A binder for this site had to cover nonpolar side chains on a largely helical surface while accommodating the arginines and glutamates among them, whose charges are costly to bury without a partner. The target was an ANTAR domain-containing protein from unclassified Nocardioides, and the binder was a 117-residue nanobody. All structures and binding effects described here were computed, and none was measured.

Target sequence: MTTQQRSTTVAPGGSAAVLADLAHAQQRIAQLTEALDTRGVIGRAQGIIMERYEVDEGQALEVLKRVSSQSDIPLRDIAAHLVETRRLPK

Starting nanobody, numbered sequentially rather than by an antibody scheme: QVQLQESGGGLVQPGGSLRLSCAASGSTISGNPVGWYRQAPGKQREPVAISFSDDFTGYAEPVKGRFTISRDNAQNKVYLQMNSLKPEDTAVYYCWLDENYSFEDSWGQGTQVTVSS

Structure prediction before any mutation:
């Protein structure tokens, strides 16, 4: 007789150390996912700028950074606005 | 209403030089992308040189090292120094302004540059 019932009290996720490790891993996954999303939206905004002004990827990023600095709006938010509206904030 | 007026075009021999000027009114060039596009007969208008700020410029590949854009924010003018001119540089040259990075272009009426023997 193979019983999962006898292993339920020793399930790998039941120890405090294993649960703490899982929580830390989940938090790192969330942080990495947010960082990837930010990079993605900035990359899409760079593409719009590259096409608009016929500049390279580095120059497009420079444009976005200058608009961000001049408007005092975070770079991610400038990029998101451009991707959504095809305009930079005034 | 933004108004852009080009000057300095003309006929020049290959290897020669011209300096284009553009006077802007109705808006400031300070803090705005400003520059030069050109259109040869039967071709699409293309960027030549864009000044995004005093220390941030971009050049189209065919003109790098030969053309120099500059701006005078106090006089509200932009210039294009064109050296080592070639027949393929023959085009109407347009002053251009993108007020507040709005993606709504303002254009001058253009000035003809002809490079011919």
């Amino acid at each position: 007789m193979t019983t999962q019932q006898r292993s339920t009290t020793v399930a790998p996720g039941g120890s405090a150390a294993v649960l703490a490790d899982l929580a830390h891993a989940q938090q790192r996954i969330a942080q990495l996912t947010e960082a990837l999303d930010t990079r993605g939206v900035i990359g899409r905004a760079q593409g719009i700028i590259m096409e608009r002004y016929e500049v390279d990827e580095g120059q497009a990023l420079e444009v976005l950074k200058r608009v961000s600095s001049q408007s005092d709006i975070p770079l991610r938010d400038i990029a998101a606005h451009l991707v959504e509206t095809r305009r930079l904030p005034k | 209403q933004v108004q852009l007026q080009e000057s300095g075009g003309g006929l020049v021999q290959p290897g020669g030089s011209l300096r284009l000027s553009c006077a802007a009114s109705g808006s400031t060039i300070s803090g705005n992308p400003v520059g030069w596009y050109r259109q040869a007969p039967g071709k699409q208008r293309e960027p030549v040189a864009i000044s995004f700020s005093d220390d941030f410029t971009g050049y189209a590949e065919p003109v790098k090292g030969r053309f120099t854009i500059s701006r005078d924010n106090a006089q509200n003018k932009v210039y294009l120094q064109m050296n080592s001119l070639k027949p393929e540089d023959t085009a109407v040259y347009y002053c251009w302004l993108d007020e507040n990075y709005s993606f709504e272009d303002s254009w001058g009426q253009g000035t003809q540059v002809t490079v011919s023997s």

At the start, binder residues I50, F52, W96, Y101 and F103 clustered around target Y53. Nearby, the binder's D55 formed a salt bridge with target R66, its D98 and D105 with target R52, and its E104 with target R87. Each round was built on and compared with the working design, meaning the best sequence up to that point.

In round 1, the CDR3 pair S102E/F103V was predicted to be strongly deleterious and was dropped. Binder S102 had only grazed target R87, whereas F103 had rested against target I48, I49, R52, Y53 and L82. The variant could not be placed reliably on the target, so neither its contacts nor the share of each mutation could be read.

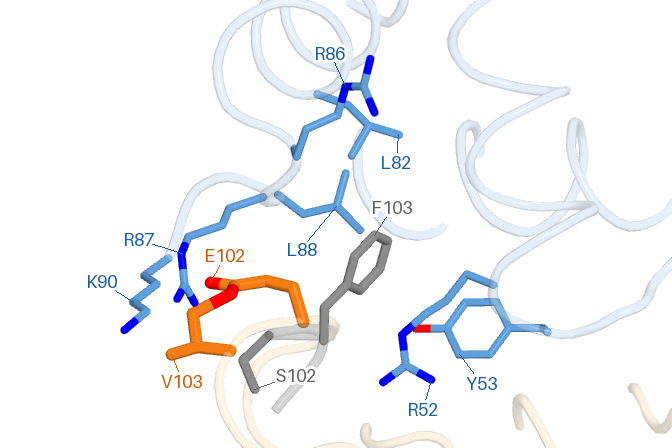
S102E/F103V laid onto the earlier design's pose, with old side chains in gray, new ones in orange and target residues, including R52, Y53, L82 and R87, in blue. Dashes in these pictures mark polar contacts in a single prediction; a bond that most other predictions lack is treated as absent in the text.

Round 2 introduced F56L/G58N in CDR2, which was computed to be favorable and became the working design. Leucine kept the phenylalanine's contacts with target E62 and V63 but gave up Q59 and R66. Where glycine had hardly reached the target, N58 lay against target V55 and Q59 and hydrogen-bonded to the latter. Either mutation, or both, could have supplied the gain.

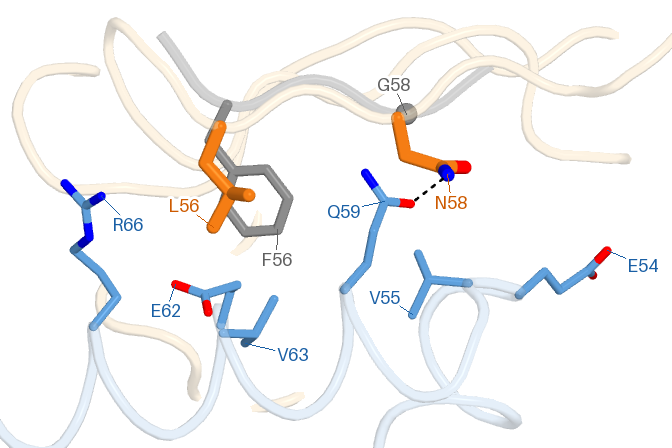
F56L/G58N beside target V55, Q59, E62, V63 and R66.

With S53D/N100Q/D105R, spanning CDR2 and CDR3, the round 3 variant was predicted to bind better, and all three mutations were carried forward. Binder D53 replaced serine's hydrogen bond to target R66 with a salt bridge and also hydrogen-bonded to target Q70. Position 100, previously without a steady partner, now touched target R87 and bonded to the backbone of target L88 through both its main chain and its side chain. These additions may have outweighed the loss of the salt bridges from binder positions 98 and 105 to target R52, though the mutations were not tested separately.

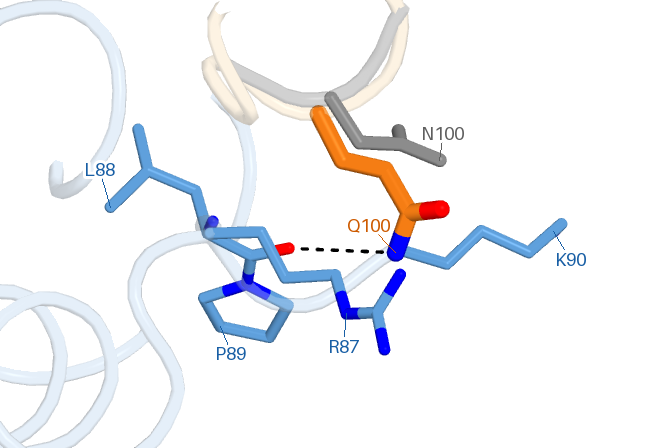
N100Q near target R87, L88, P89 and K90, with the old binder laid onto the new pose.

Round 4 combined F52L in CDR2 with Y101L/S102D in CDR3 and was computed to be highly unfavorable, leaving the round 3 design in place. Binder F52 had covered target Y53, V55 and V63, while Y101 had reached target I49, Y53, V63, V67 and L88. No dependable pose emerged. The leucines may have filled this patch less well than the rings, but the aspartate could also have contributed.

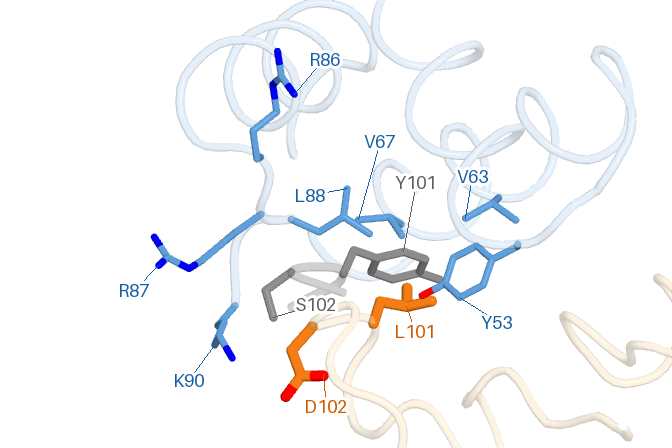
Y101L/S102D with target Y53, V63, V67, R87 and L88.

F52K alone, in round 5, was predicted to bind far worse and was discarded. The variant had no convincing placement on the target. A likely reason was that lysine brought a charge to a largely nonpolar spot, where phenylalanine had fitted among target Y53, V55 and V63.

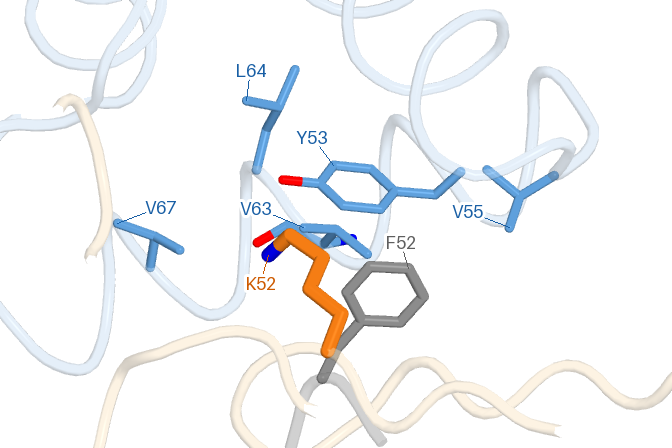
F52K laid onto the earlier design's pose, near target Y53, V55 and V63.

The CDR2 mutation of round 6, L56T, was predicted to be strongly deleterious and was not kept. Threonine hydrogen-bonded to target R66 but lost leucine's packing against target E62 and V63. An added polar bond apparently could not replace that nonpolar coverage.

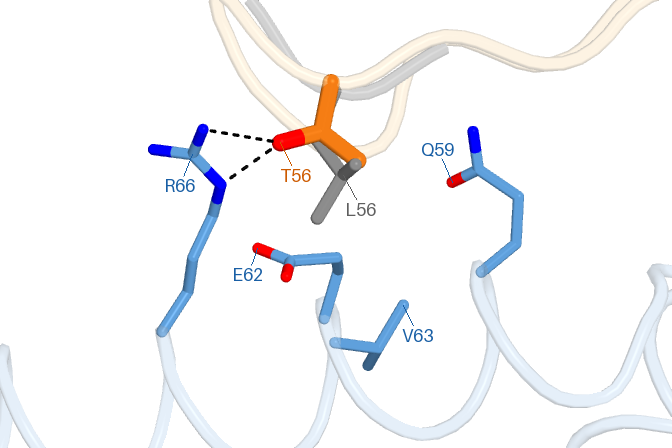
L56T alongside target Q59, E62, V63 and R66.

Round 7 tried N58K, also in CDR2, which was predicted to be neutral, so asparagine stayed. Lysine still leaned on target V55 and exchanged the hydrogen bond to target Q59 for one to the backbone of target E54. The two arrangements seemed to be of similar value.

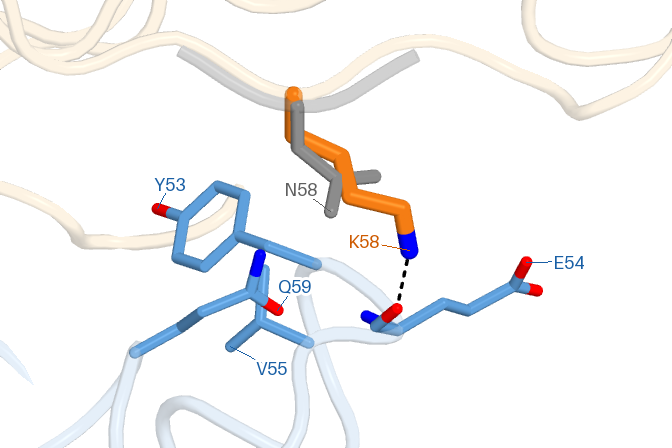
N58K with target Y53, E54, V55 and Q59.

In round 8, F52Y/S102L in CDR2 and CDR3 was computed to be unfavorable and was set aside. Tyrosine still met target Y53 and V63 but touched Q59 in place of V55, and leucine lay on target R87 as serine had. The hydrogen bonds from binder Q100 to target L88 and from binder Y101 to target R52 disappeared, suggesting that one or both mutations had shifted CDR3.

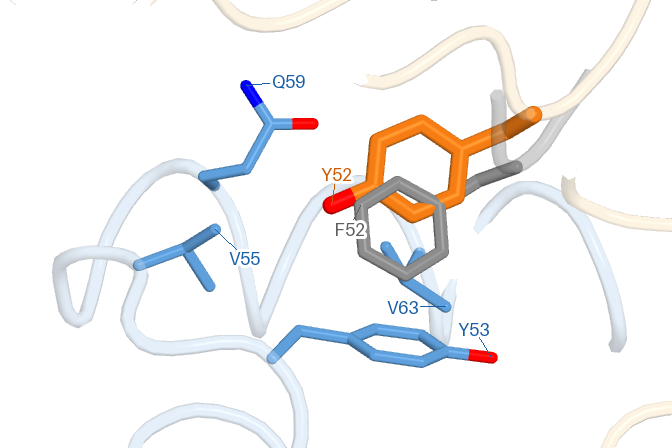
F52Y among target Y53, V55, Q59 and V63.

F52N/Y101L/F103V, tested across the same two loops in round 9, was predicted to bind much worse and was rejected. It removed three aromatic rings that had all touched target Y53, and no reliable complex was obtained. Lost packing was a plausible cause, although no single mutation could be blamed.

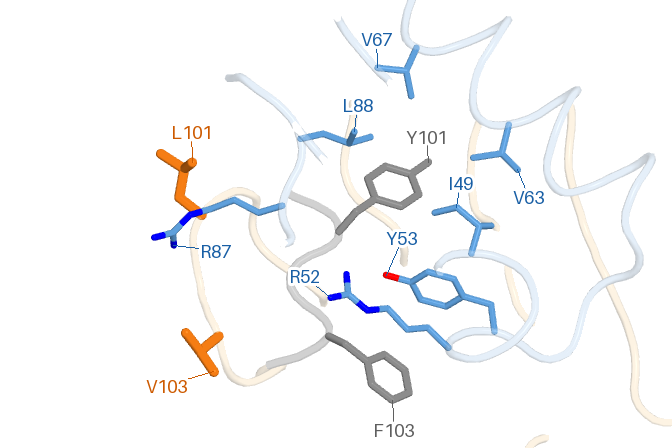
Y101L/F103V laid onto the earlier design's pose, near target I49, R52, Y53, V63 and L88.

For round 10, F52H/S102N was computed to be very unfavorable, and the working design stood. The binding geometry was again uncertain. Histidine is aromatic but smaller and more polar than phenylalanine, so it may have suited target V55 and V63 poorly, with the mutation beside target R87 possibly adding to the cost.

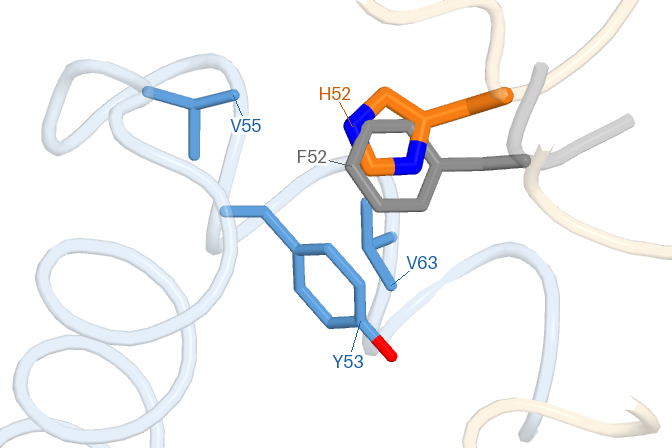
F52H next to target Y53, V55 and V63.

Round 11 made the single CDR2 mutation D53H, which was predicted to be deleterious and was dropped. Histidine preserved the packing against target R66 and the hydrogen bond to target Q70, but not the salt bridge. This pointed to the value of a negative charge beside that arginine.

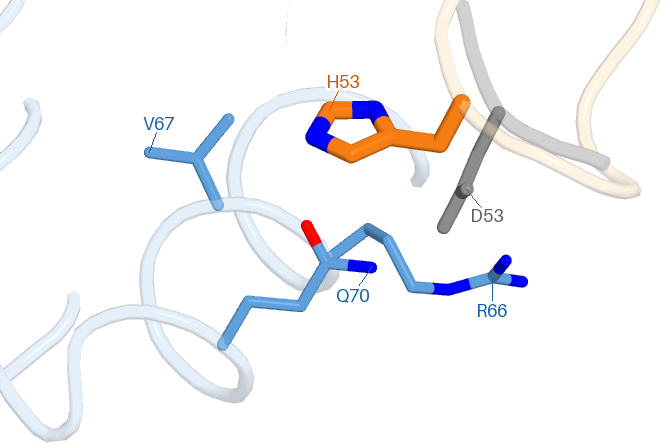
D53H with target R66, V67 and Q70.

I50V, in CDR2, was predicted to make little difference in round 12, and isoleucine was retained. The shorter valine only brushed target Y53 and V55, while binder N58 gained contacts with target E54 and Q59, perhaps in compensation. The side chain of binder Q100 also lost its bond to target L88, so that bond alone appeared dispensable.

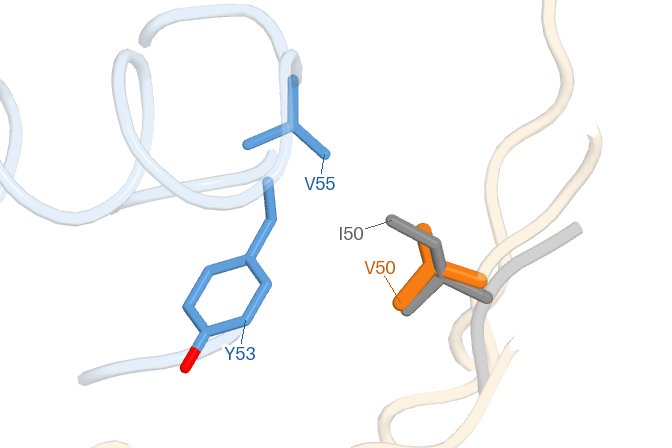
I50V beside target Y53 and V55.

Round 13 restored the original CDR2 residue with L56F, and the variant was predicted to bind worse, so leucine remained. The ring regained target Q59 and R66, but binder Q100 and Y101 lost their hydrogen bonds to target L88 and R52. Taken with the threonine result, this suggested that position 56 needed a nonpolar side chain of moderate size, and that wider local contact could come at a cost elsewhere.

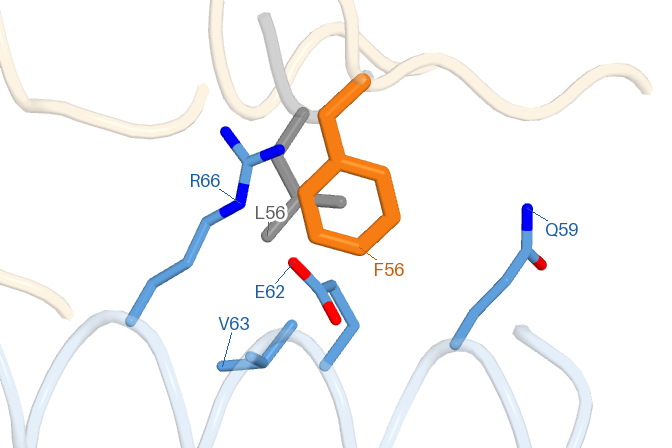
L56F near target Q59, E62, V63 and R66.

In round 14, the CDR3 mutation F103N was predicted to be beneficial and joined the working design. By then the phenylalanine touched only target R52 and Y53. Asparagine kept the R52 contact, while binder R105, previously unengaged, settled against target Y53 and hydrogen-bonded to the backbone of target R52. Removing the ring may have made room for the arginine introduced in round 3.

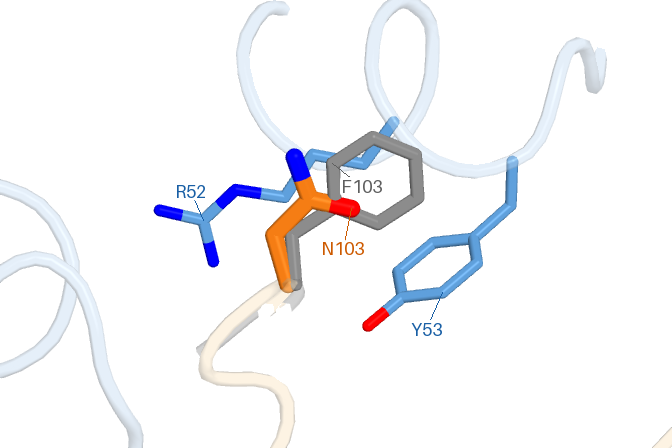
F103N with target R52 and Y53.

P33F in CDR1, the mutation of round 15, was computed to be unfavorable and was not adopted. Proline had touched only target Y53, whereas phenylalanine also reached target V63 and L88. However, binder Y101 lost target I49, and the backbone of binder T57 lost its hydrogen bond to target Q59, as if the larger ring had crowded an already occupied patch.

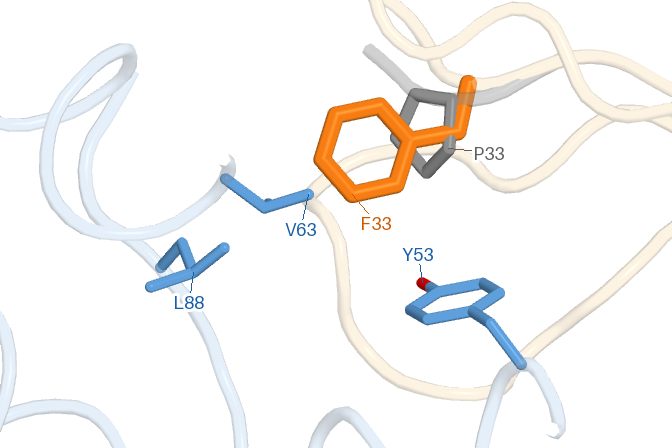
P33F among target Y53, V63 and L88.

Round 16 tested S102N by itself in CDR3; it was predicted to bind worse, and serine stayed. Both side chains rested on target R87, so the local contacts did not explain the result. Binder Y101 lost its contact with target I49, which may have reflected a small rearrangement of the loop.

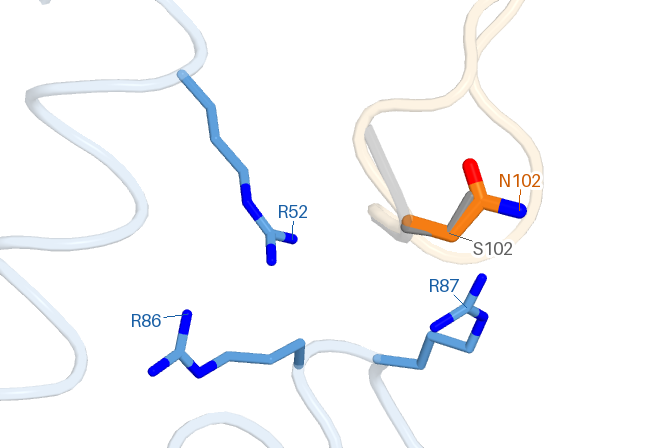
S102N near target R52, R86 and R87.

The CDR1 combination T28D/P33F/V34M, in round 17, was predicted to be severely deleterious and was discarded. Positions 28 and 34 had no lasting target contact before or after. Binder F33 lay on target Y53 and V63, while binder F52 lost target Y53 and V55, and binder D53 lost its bond to target Q70. The penalty exceeded that of P33F alone, implying an indirect contribution from one or both of the other mutations.

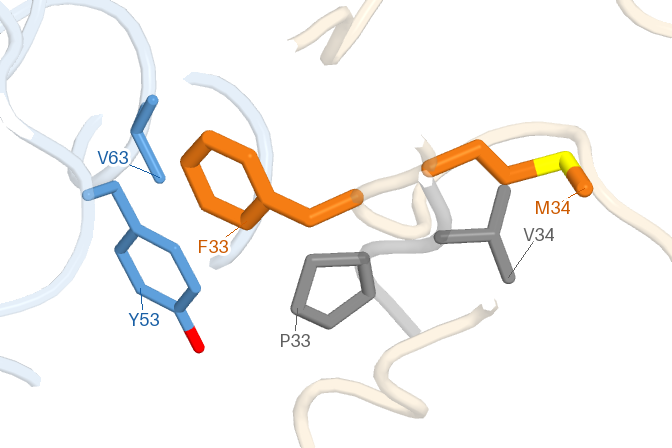
P33F/V34M with target Y53 and V63.

In round 18, N32K in CDR1 was predicted to be neutral and was not carried forward. Neither asparagine nor lysine made a steady contact with the target, consistent with a position outside the interface.

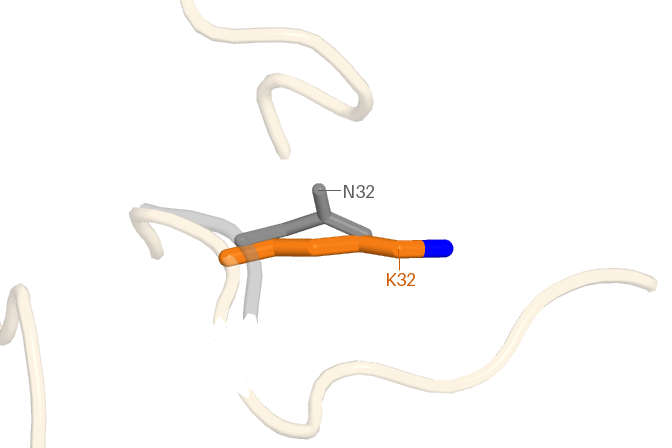
N32K, with no target residue close enough to be drawn.

The best design overall was the one from round 14, carrying S53D/F56L/G58N/N100Q/F103N/D105R. It was predicted to bind far better than the starting nanobody, and its interface was modelled with confidence.

Final sequence: QVQLQESGGGLVQPGGSLRLSCAASGSTISGNPVGWYRQAPGKQREPVAISFDDDLTNYAEPVKGRFTISRDNAQNKVYLQMNSLKPEDTAVYYCWLDEQYSNERSWGQGTQVTVSS

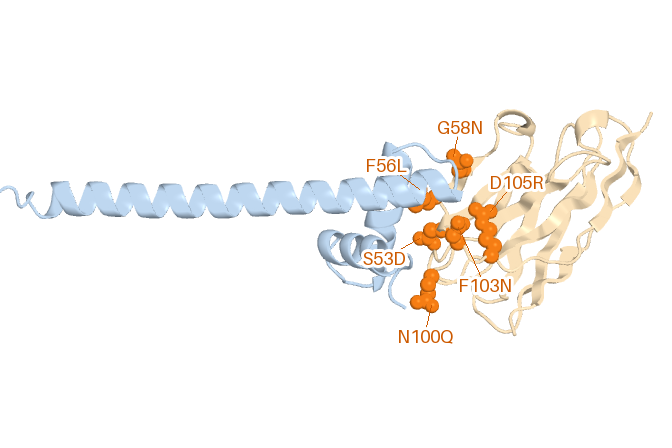
The whole final complex, with the target in pale blue, the binder in pale orange and the side chains that differ from the start as orange spheres.

The predictions favored a nonpolar core around target Y53 and V63, supplied by binder P33, I50, F52, L56, W96 and Y101. Phenylalanine was preferred at position 52 and leucine at 56, while 50 tolerated valine. Binder Y101 made broad contacts, but it was only ever replaced alongside F52, so its own importance remained an inference.

Around that core, they favored polar partners: binder aspartates at 53 and 55 facing target R66, asparagine or lysine at 58, and a small serine at 102. In the best design, binder Q100 paired with the backbone of target L88, and binder N103 and R105 met target R52. The changes to avoid, on these predictions, were a charged or more polar residue at binder position 52, loss of the acid at 53, a small polar or large aromatic residue at 56, and added bulk at 33 or 102.